Student: The target is a metal-binding protein from Cyanophyceae, possibly a single domain of it: MSKPVLFVCQSCNLSSQKDLEPPLGISLVNRLNEINSDKFVVQAIECLWMCERGCVVALCANNLPTYLFTDLPLHEIPEALVKFAELYLNSKGKFIPHSKLPQVLQSAHVARIPAIQAG

The starting antibody Fv is: VH: QVQLVESGGGVVQPGRSLRLSCAASGFTFSDYDMHWVRQTTGKGLEWVAIIDSVGGLKYYADSVKGRLTISRDNSKNTLYLQMNSLRVEDTALYYCAREIEQKSDYDYGLDIWGQGTMVTVSS VL: DIQMTQSPSTLSASVGDRVTITCRASQSVIKVLAWYQQKPGKAPNLLIYKASTLHSGVPSRFSGSGSGTEFTLTISSLQPDDFATYYCQQFNYGYTFGQGTRVEIK

Backbone model:
Amino acid sequence: MSKPVLFVCQSCNLSSQKDLEPPLGISLVNRLNEINSDKFVVQAIECLWMCERGCVVALCANNLPTYLFTDLPLHEIPEALVKFAELYLNSKGKFIPHSKLPQVLQSAHVARIPAIQAG
Amino acid sequence: QVQLVESGGGVVQPGRSLRLSCAASGFTFSDYDMHWVRQTTGKGLEWVAIIDSVGGLKYYADSVKGRLTISRDNSKNTLYLQMNSLRVEDTALYYCAREIEQKSDYDYGLDIWGQGTMVTVSS
Amino acid sequence: DIQMTQSPSTLSASVGDRVTITCRASQSVIKVLAWYQQKPGKAPNLLIYKASTLHSGVPSRFSGSGSGTEFTLTISSLQPDDFATYYCQQFNYGYTFGQGTRVEIK
Repeated sequence: MSKPVLFVCQSCNLSSQKDLEPPLGISLVNRLNEINSDKFVVQAIECLWMCERGCVVALCANNLPTYLFTDLPLHEIPEALVKFAELYLNSKGKFIPHSKLPQVLQSAHVARIPAIQAG
Repeated sequence: QVQLVESGGGVVQPGRSLRLSCAASGFTFSDYDMHWVRQTTGKGLEWVAIIDSVGGLKYYADSVKGRLTISRDNSKNTLYLQMNSLRVEDTALYYCAREIEQKSDYDYGLDIWGQGTMVTVSS
Repeated sequence: DIQMTQSPSTLSASVGDRVTITCRASQSVIKVLAWYQQKPGKAPNLLIYKASTLHSGVPSRFSGSGSGTEFTLTISSLQPDDFATYYCQQFNYGYTFGQGTRVEIK
């Protein structure tokens, strides 16, 4: 199985800080790359079509559900996403309740998209 | 025999500290998320805190944040609750409880409970 | 955290009665809900998890149903051993218990 991929919207800013250069999404990518273990891939992506709800990330893997997070604050988020990725892998596709998310992710909006077979 | 046994309760004055322990036996302690739950006759069961199986994630009820600290020592099969700055409203019977194994989606519940240890906070 | 409201708070019933206890969540908890039975002087016992799955050793007269925000625990034919207090607990938004339902002999 391929490693999980954490997609990070590199063009997103917080709704209160829409004009930052470089966008806060780029800062998030950089921080994640500094602290990431080799268990998942961080991949910057131009847009996830959620610009009004920045910052935005999606964690995906073949045959596992996808978790989309929006309205993420930038601080403390990189460490929380690394911890969530470990939980995601250890769950082996089982449902992760909102209450099990790292604390700072509990304030974000989350959607769980069911897995489809890799084909 | 799967068992949880709490200890460390007692009578203390407001503002003081206590440390509760919960000894686990009969199962692989390091595989399970663990909880503290307290009970009063006036309020029934109240969830207090959770710690994940490796001690990496900890969460607290708002009523105890900053005052109570959950921890575990997997080498000793023991769960702890450090209770600081105790208030009269912390008076309760404190249970430790094991969260069930997640064999499928939505499998959540507390399947093994201790007998509880009483904490009384009074002047 | 969300609110969990049980009804009724107290229920008087006779042996053989069908008993229904409800639990309502202020937000959807999907099926991440457990039911417990507690007898005086004893720790709670897990009856049902995943809203409707009986825990090992629980008599078949107990059943659970519901999803989202409304859940029921049913005892199809009340037995003397079933006079106790019953709690629901959700695990999706915190770990909130309902306030309990005391089932008393009529």

Tutor: All the structures and effects we discuss come from computational prediction, and real binding may differ.

Student: Numbering each chain sequentially, with H: for heavy, L: for light and no prefix for the target, what verdict would you give H:G56D/H:Y59F?

Tutor: Favourable; predicted binding goes up, and this variant becomes the template, our best design so far. Both swaps are in CDR-H2. H:Y59 hydrogen-bonds to the L101 backbone and rests on Q103, while phenylalanine gives up the bond and lies along K100, L101, P102 and Q103. That broader contact may be the benefit, since H:D56 trades glycine's faint touch on K83 for a place near the like-charged E86. The two effects can't be separated, though.

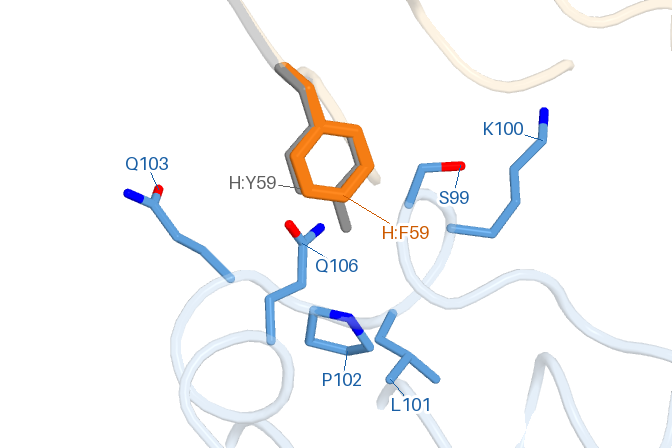
H:Y59F beside S99 to Q103 and Q106, with the old side chain gray, the new one orange and target residues blue. Throughout, dashed lines are the polar contacts of just the one model drawn; the text follows the consensus of the predictions, so the two can differ.

Student: Following H:S104E/L:Y95F, how does the binder compare with the template?

Tutor: It is predicted to bind better, so both swaps join the template. In CDR-L3, L:F95 still sits against S99 but lacks the tyrosine's hydrogen bonds to it. In CDR-H3, H:E104 only grazes K94, as serine did. Elsewhere, H:D105 regains a salt bridge to R112, H:L57 meets L87, and H:D56 moves clear of E86. The gain may come from this resettling.

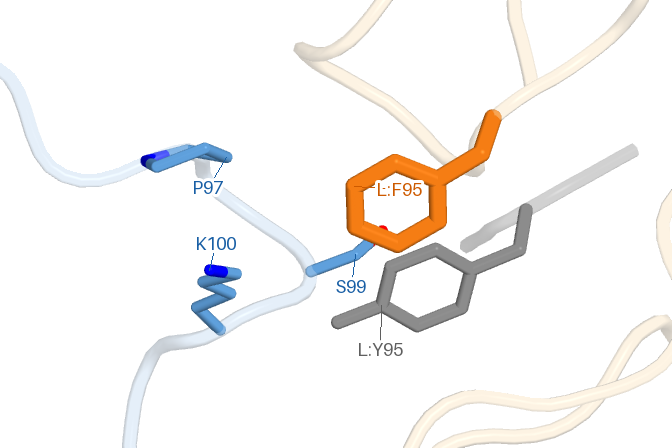
L:Y95F with P97, S99 and K100.

Student: Would H:I50L/H:F59R leave it binding any differently?

Tutor: No, essentially no differently in the model, so the template stands. H:L50 leans on K100 just as isoleucine does. H:R59 replaces the ring's contact along S99 to L101 with hydrogen bonds to the S99 and L101 backbone, apparently an even trade.

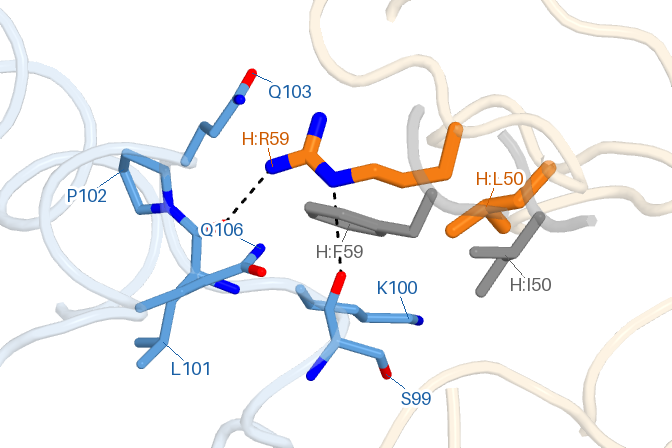
H:I50L/H:F59R with S99 to Q103 and Q106.

Student: Should H:F59Q/H:Q102D go into the affinity-maturation round?

Tutor: No; it is expected to undermine binding. H:Q59 gives up the ring's packing for hydrogen bonds to Q106 and the S99 backbone. H:Q102, in CDR-H3, brushes K94, but aspartate finds no lasting partner. R112 also loses its links to H:D105 and H:Y106. Either swap could be responsible.

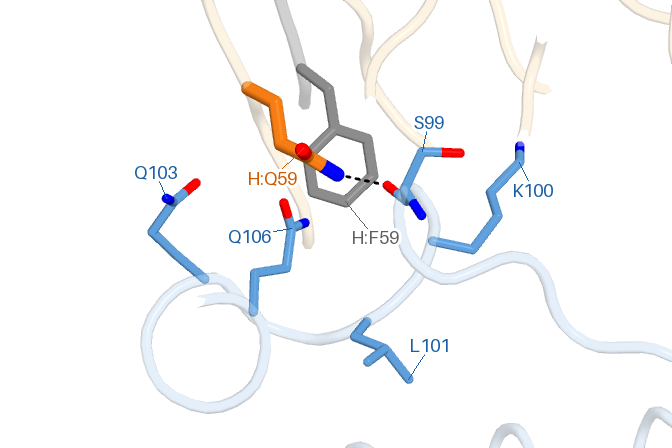
H:F59Q with S99, K100, L101, Q103 and Q106.

Student: Should H:Q102F/H:Y106R be avoided?

Tutor: Yes, predicted binding drops sharply. H:F102 actually adds contact, lying against K94 and making a backbone hydrogen bond to it. H:R106 still touches F95, but where tyrosine hydrogen-bonds to R112, it puts one positive charge beside another. That repulsion is a plausible cause.

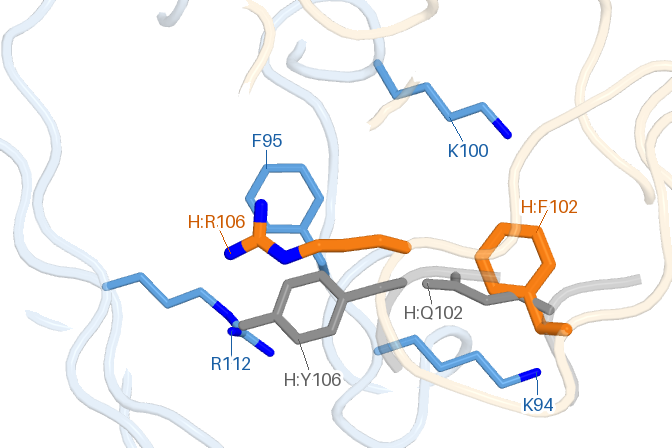
H:Q102F/H:Y106R with K94, F95, K100 and R112.

Student: What is your verdict on H:Y108W/L:Y93G?

Tutor: Unfavourable; computed binding goes down. H:Y108, in CDR-H3, hydrogen-bonds to the F95 backbone and rests on P97. Tryptophan covers P97 and K100 but loses the bond. In CDR-L3, glycine removes the ring that lies against H98, and neighbouring L:N92 loses its backbone pairing with that histidine. Both losses may contribute.

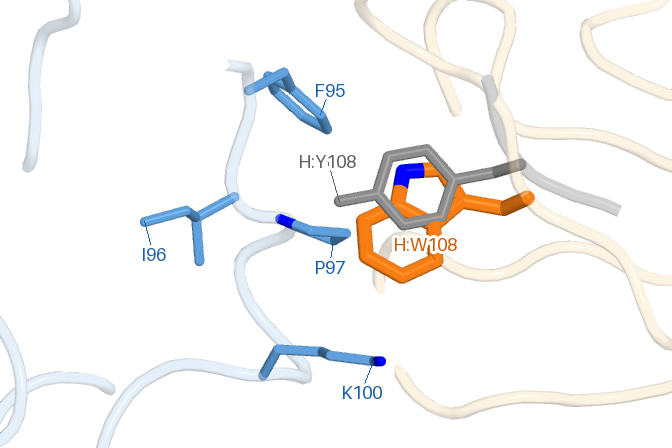
H:Y108W with F95, I96, P97 and K100.

Student: How does the binder compare with the template after H:Y106W/H:Y108E?

Tutor: It is predicted to bind far worse. H:W106 stays on F95 but loses the hydrogen bond to R112. H:E108 keeps the P97 contact and gains a salt bridge to K100, yet no longer bonds to the F95 backbone. The new charge pair seems a poor return for two tyrosines, each offering a ring and a hydroxyl.

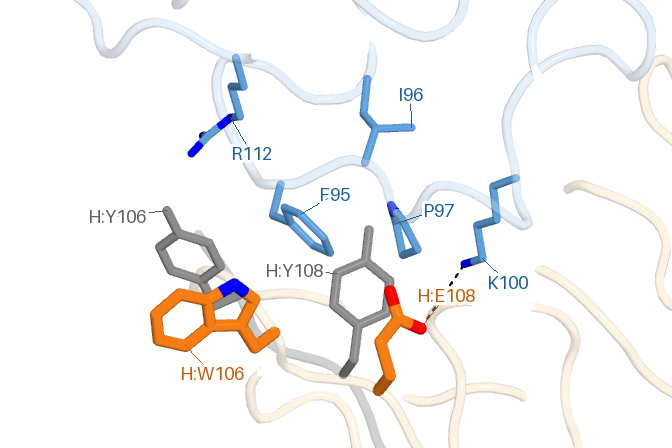
H:Y106W/H:Y108E with F95, I96, P97, K100 and R112.

Student: Would H:F59A/H:Q102N make any difference to binding?

Tutor: Yes, the modelled binding is much weaker, and the antibody shifts on the target. Alanine leaves the S99 to L101 stretch and touches F95 instead. H:N102 moves from the edge of K94 to rest on K100 and hydrogen-bond to the S99 backbone. These contacts belong to a different pose, so they say little about either swap alone.

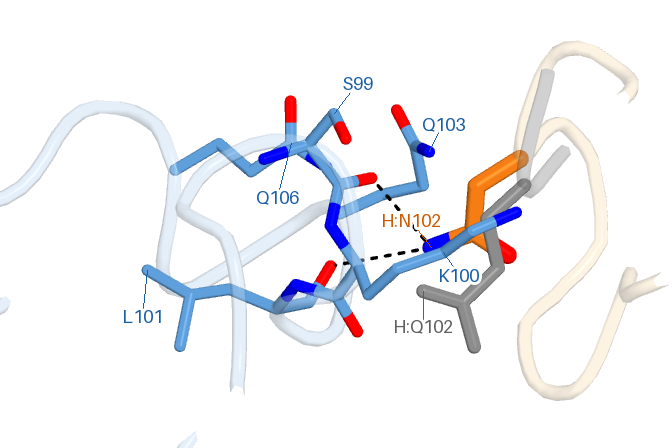
H:Q102N with S99, K100, L101, Q103 and Q106, the old binder laid onto the new pose.

Student: Does H:L57Y/L:I30F belong in the maturation round?

Tutor: It is optional; predicted binding seems unaffected, and we keep the template. H:L57, in CDR-H2, lies on K83 and L87 of a target helix, whereas tyrosine makes no persistent contact. In CDR-L1, L:F30 meets F95 as isoleucine does. Either the leucine contact is dispensable or the new ring compensates.

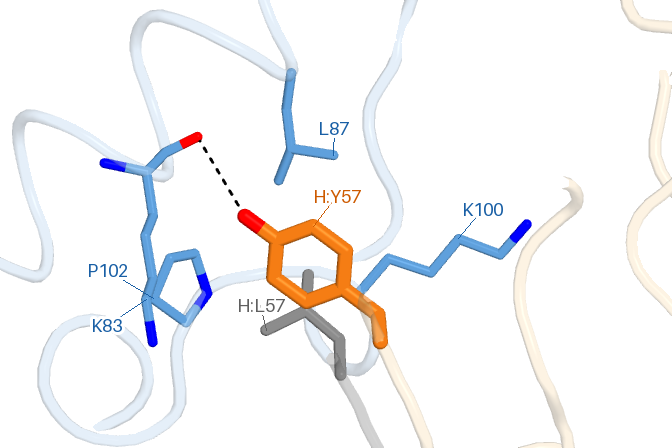
H:L57Y with K83, L87, K100 and P102.

Student: Should we avoid L:N92Y/L:F95Y?

Tutor: Yes, binding is expected to drop. L:Y92 keeps the backbone pairing with H98 and S99 and spreads over F95, P97 and H98, but loses asparagine's additional bond to the H98 backbone. L:Y95 restores its hydrogen bonds to S99, while the H:D105 salt bridge to R112 disappears. This partly reverses the second variant and fits a preference for L:F95, though L:Y92 could also be the cause.

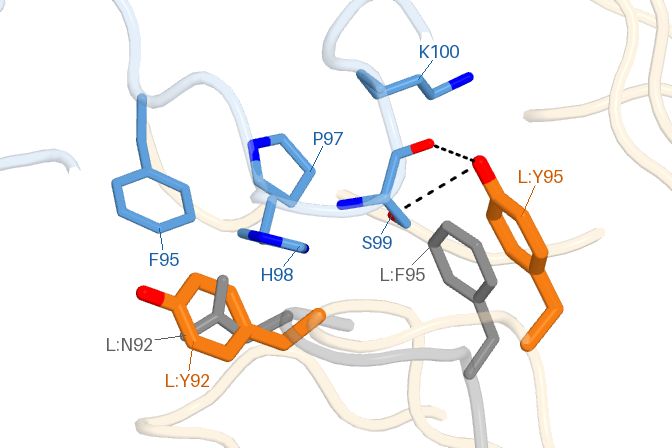
L:N92Y/L:F95Y with F95 and P97 to K100.

Student: What verdict would you give H:D52N/H:F59T?

Tutor: Neutral; predicted binding is flat, so the template stays. In CDR-H2, neither H:D52 nor H:N52 holds a contact with the target. H:T59 leaves S99 to L101 and touches Q103, and H:D56 gains a backbone hydrogen bond to K83. Both CDR-H3 links to R112 vanish too, so neither they nor the H:F59 ring appear indispensable.

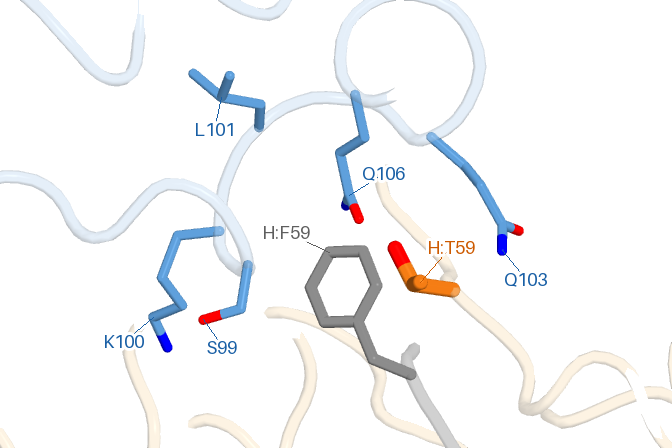
H:F59T with S99, K100, L101, Q103 and Q106.

Student: Following L:V32I/L:Y93R, how does it compare?

Tutor: It binds comparably in the prediction, and neither swap is kept. In CDR-L1, L:I32 preserves valine's nonpolar contact with F95. L:R93 lies against H98 as tyrosine does and adds a hydrogen bond to it. A long side chain can apparently stand in for the ring here.

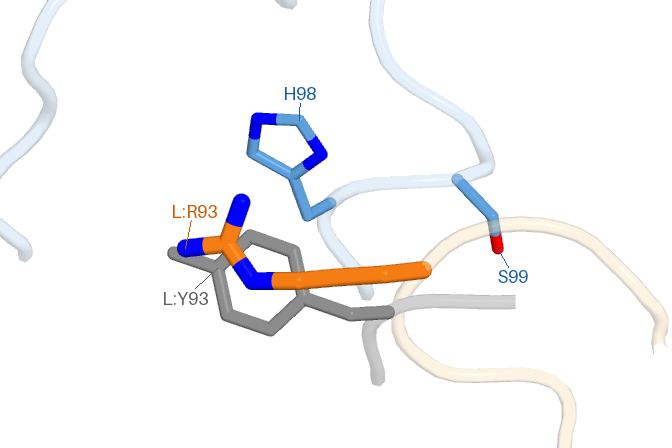
L:Y93R with H98 and S99.

Student: Would H:E104Y/L:V32M change the binding?

Tutor: No, essentially no change is predicted, and the template remains. H:Y104 loses glutamate's marginal touch on K94. L:M32 keeps F95 and reaches P97 as well, so this position seems to accept several nonpolar side chains without clearly rewarding extra reach.

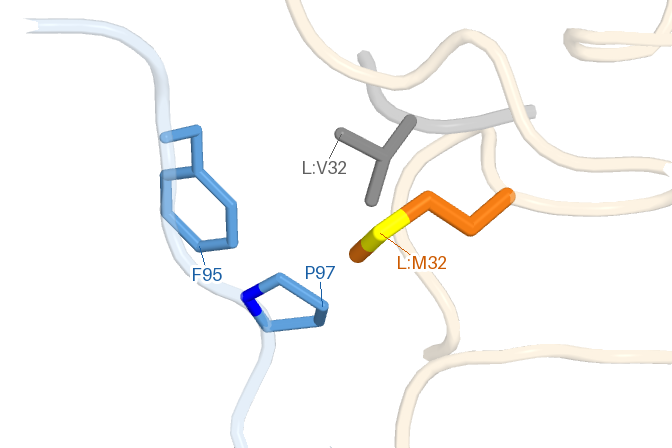
L:V32M with F95 and P97.

Student: Should H:E104W/L:Y93N go into the maturation round?

Tutor: No; it is predicted to undermine binding badly. H:W104 only skims K94, like glutamate. L:N93 scarcely reaches H98 or S99, and H:Y106 loses its bond to R112. Glycine and asparagine at L:93 both give up the H98 packing and appear in weaker variants, while arginine keeps it and holds level. That suggests the contact matters, although a cost from tryptophan can't be excluded.

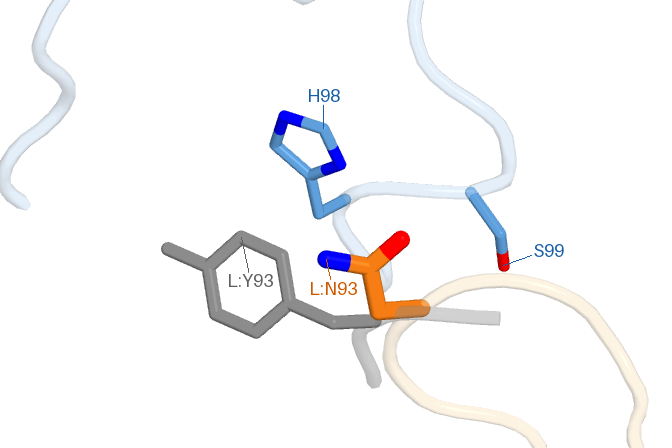
L:Y93N with H98 and S99.

Student: Is L:G94R a swap to avoid?

Tutor: Yes, computed binding drops. This CDR-L3 position makes a backbone hydrogen bond to S99 with either residue, and neighbouring L:F95 even gains contact with P97. The contacts don't explain the loss. Perhaps the loop needs glycine's flexibility, or the added positive charge suits this lysine-bearing surface poorly.

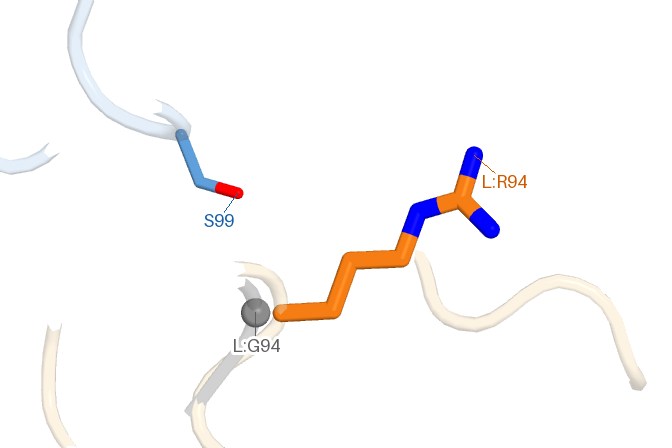
L:G94R with S99.

Student: And your verdict on H:D52L?

Tutor: Favourable; predicted binding goes up, and this becomes the template. Aspartate has no stable partner, whereas leucine nestles against L87 and K100, whose long hydrocarbon stem can accept a nonpolar neighbour. More of CDR-H2 engages too: H:V54 meets L87 and N90, and H:G55 makes a backbone hydrogen bond to E86. The variant improves despite losing the H:Y106 bond to R112 and the L:G94 bond to S99. Since asparagine made no contact here either, nonpolar packing probably matters more than simply removing the charge.

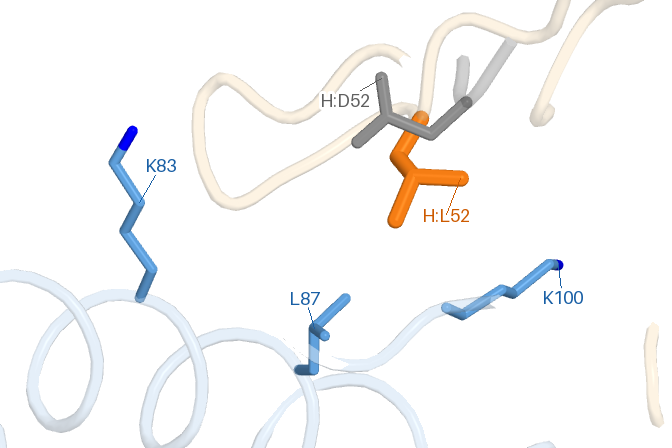
H:D52L with K83, L87 and K100.

Student: Following L:N92Q, how does the binder compare with that template?

Tutor: It is expected to bind comparably, so L:N92 stays. Glutamine retains the backbone pairing with H98 and S99 but drops the additional bond to the H98 backbone. That bond seems dispensable, so its loss alone is unlikely to explain the earlier result with L:Y92.

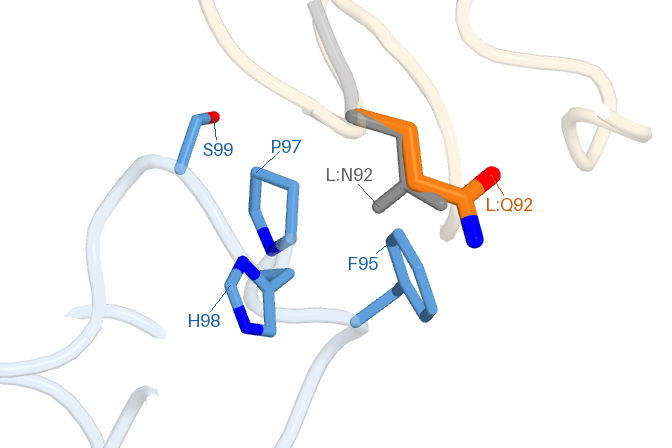
L:N92Q with F95, P97, H98 and S99.

Student: Which design is best overall?

Tutor: The one carrying H:D52L/H:G56D/H:Y59F/H:S104E/L:Y95F. It is predicted to bind far better than the start, with a confidently modelled interface: VH: QVQLVESGGGVVQPGRSLRLSCAASGFTFSDYDMHWVRQTTGKGLEWVAIILSVGDLKFYADSVKGRLTISRDNSKNTLYLQMNSLRVEDTALYYCAREIEQKEDYDYGLDIWGQGTMVTVSS VL: DIQMTQSPSTLSASVGDRVTITCRASQSVIKVLAWYQQKPGKAPNLLIYKASTLHSGVPSRFSGSGSGTEFTLTISSLQPDDFATYYCQQFNYGFTFGQGTRVEIK

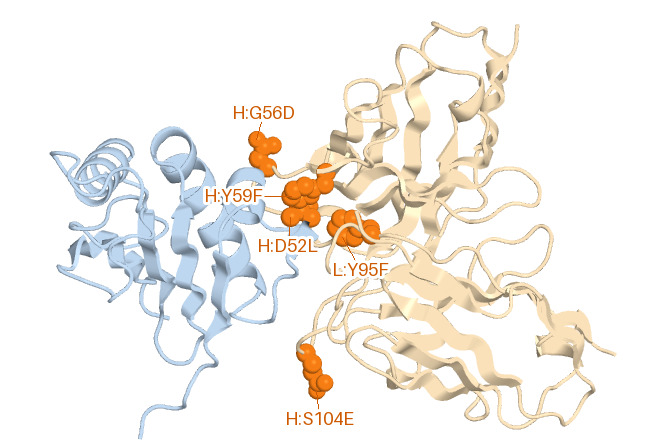
The final complex, with the target pale blue, the binder pale orange and the side chains that differ from the start as orange spheres.

Student: What does this target want from a binder?

Tutor: The predictions favor a close fit around the stretch from F95 to L101. F95 is surrounded by nonpolar L:I30 and L:V32 and aromatic H:Y106, while H:Y108 and H:D105 hydrogen-bond to its backbone. H:D105 also pairs with R112. H98 and S99 take backbone bonds from CDR-L3, with a ring or long side chain at L:93 against H98.

K100 is met by two acids, H:D33 and H:E99, which no variant changes, and by nonpolar H:L52, H:F59 and L:F95. Leucine at H:52, bridging K100 and L87, is the one gain traceable to a single swap. The two phenylalanines arrive in improving pairs, though H:59 also tolerates arginine or threonine in the combinations tried.

The predictions disfavor arginine at L:94. Less certainly, because these swaps come paired, they argue against replacing H:Y106, H:Y108 or H:Q102, shortening L:93, and placing positive charge beside R112. An added hydrogen bond or salt bridge is not enough by itself; the clearest predicted benefit comes from giving an unengaged polar position a nonpolar side chain that reaches the target.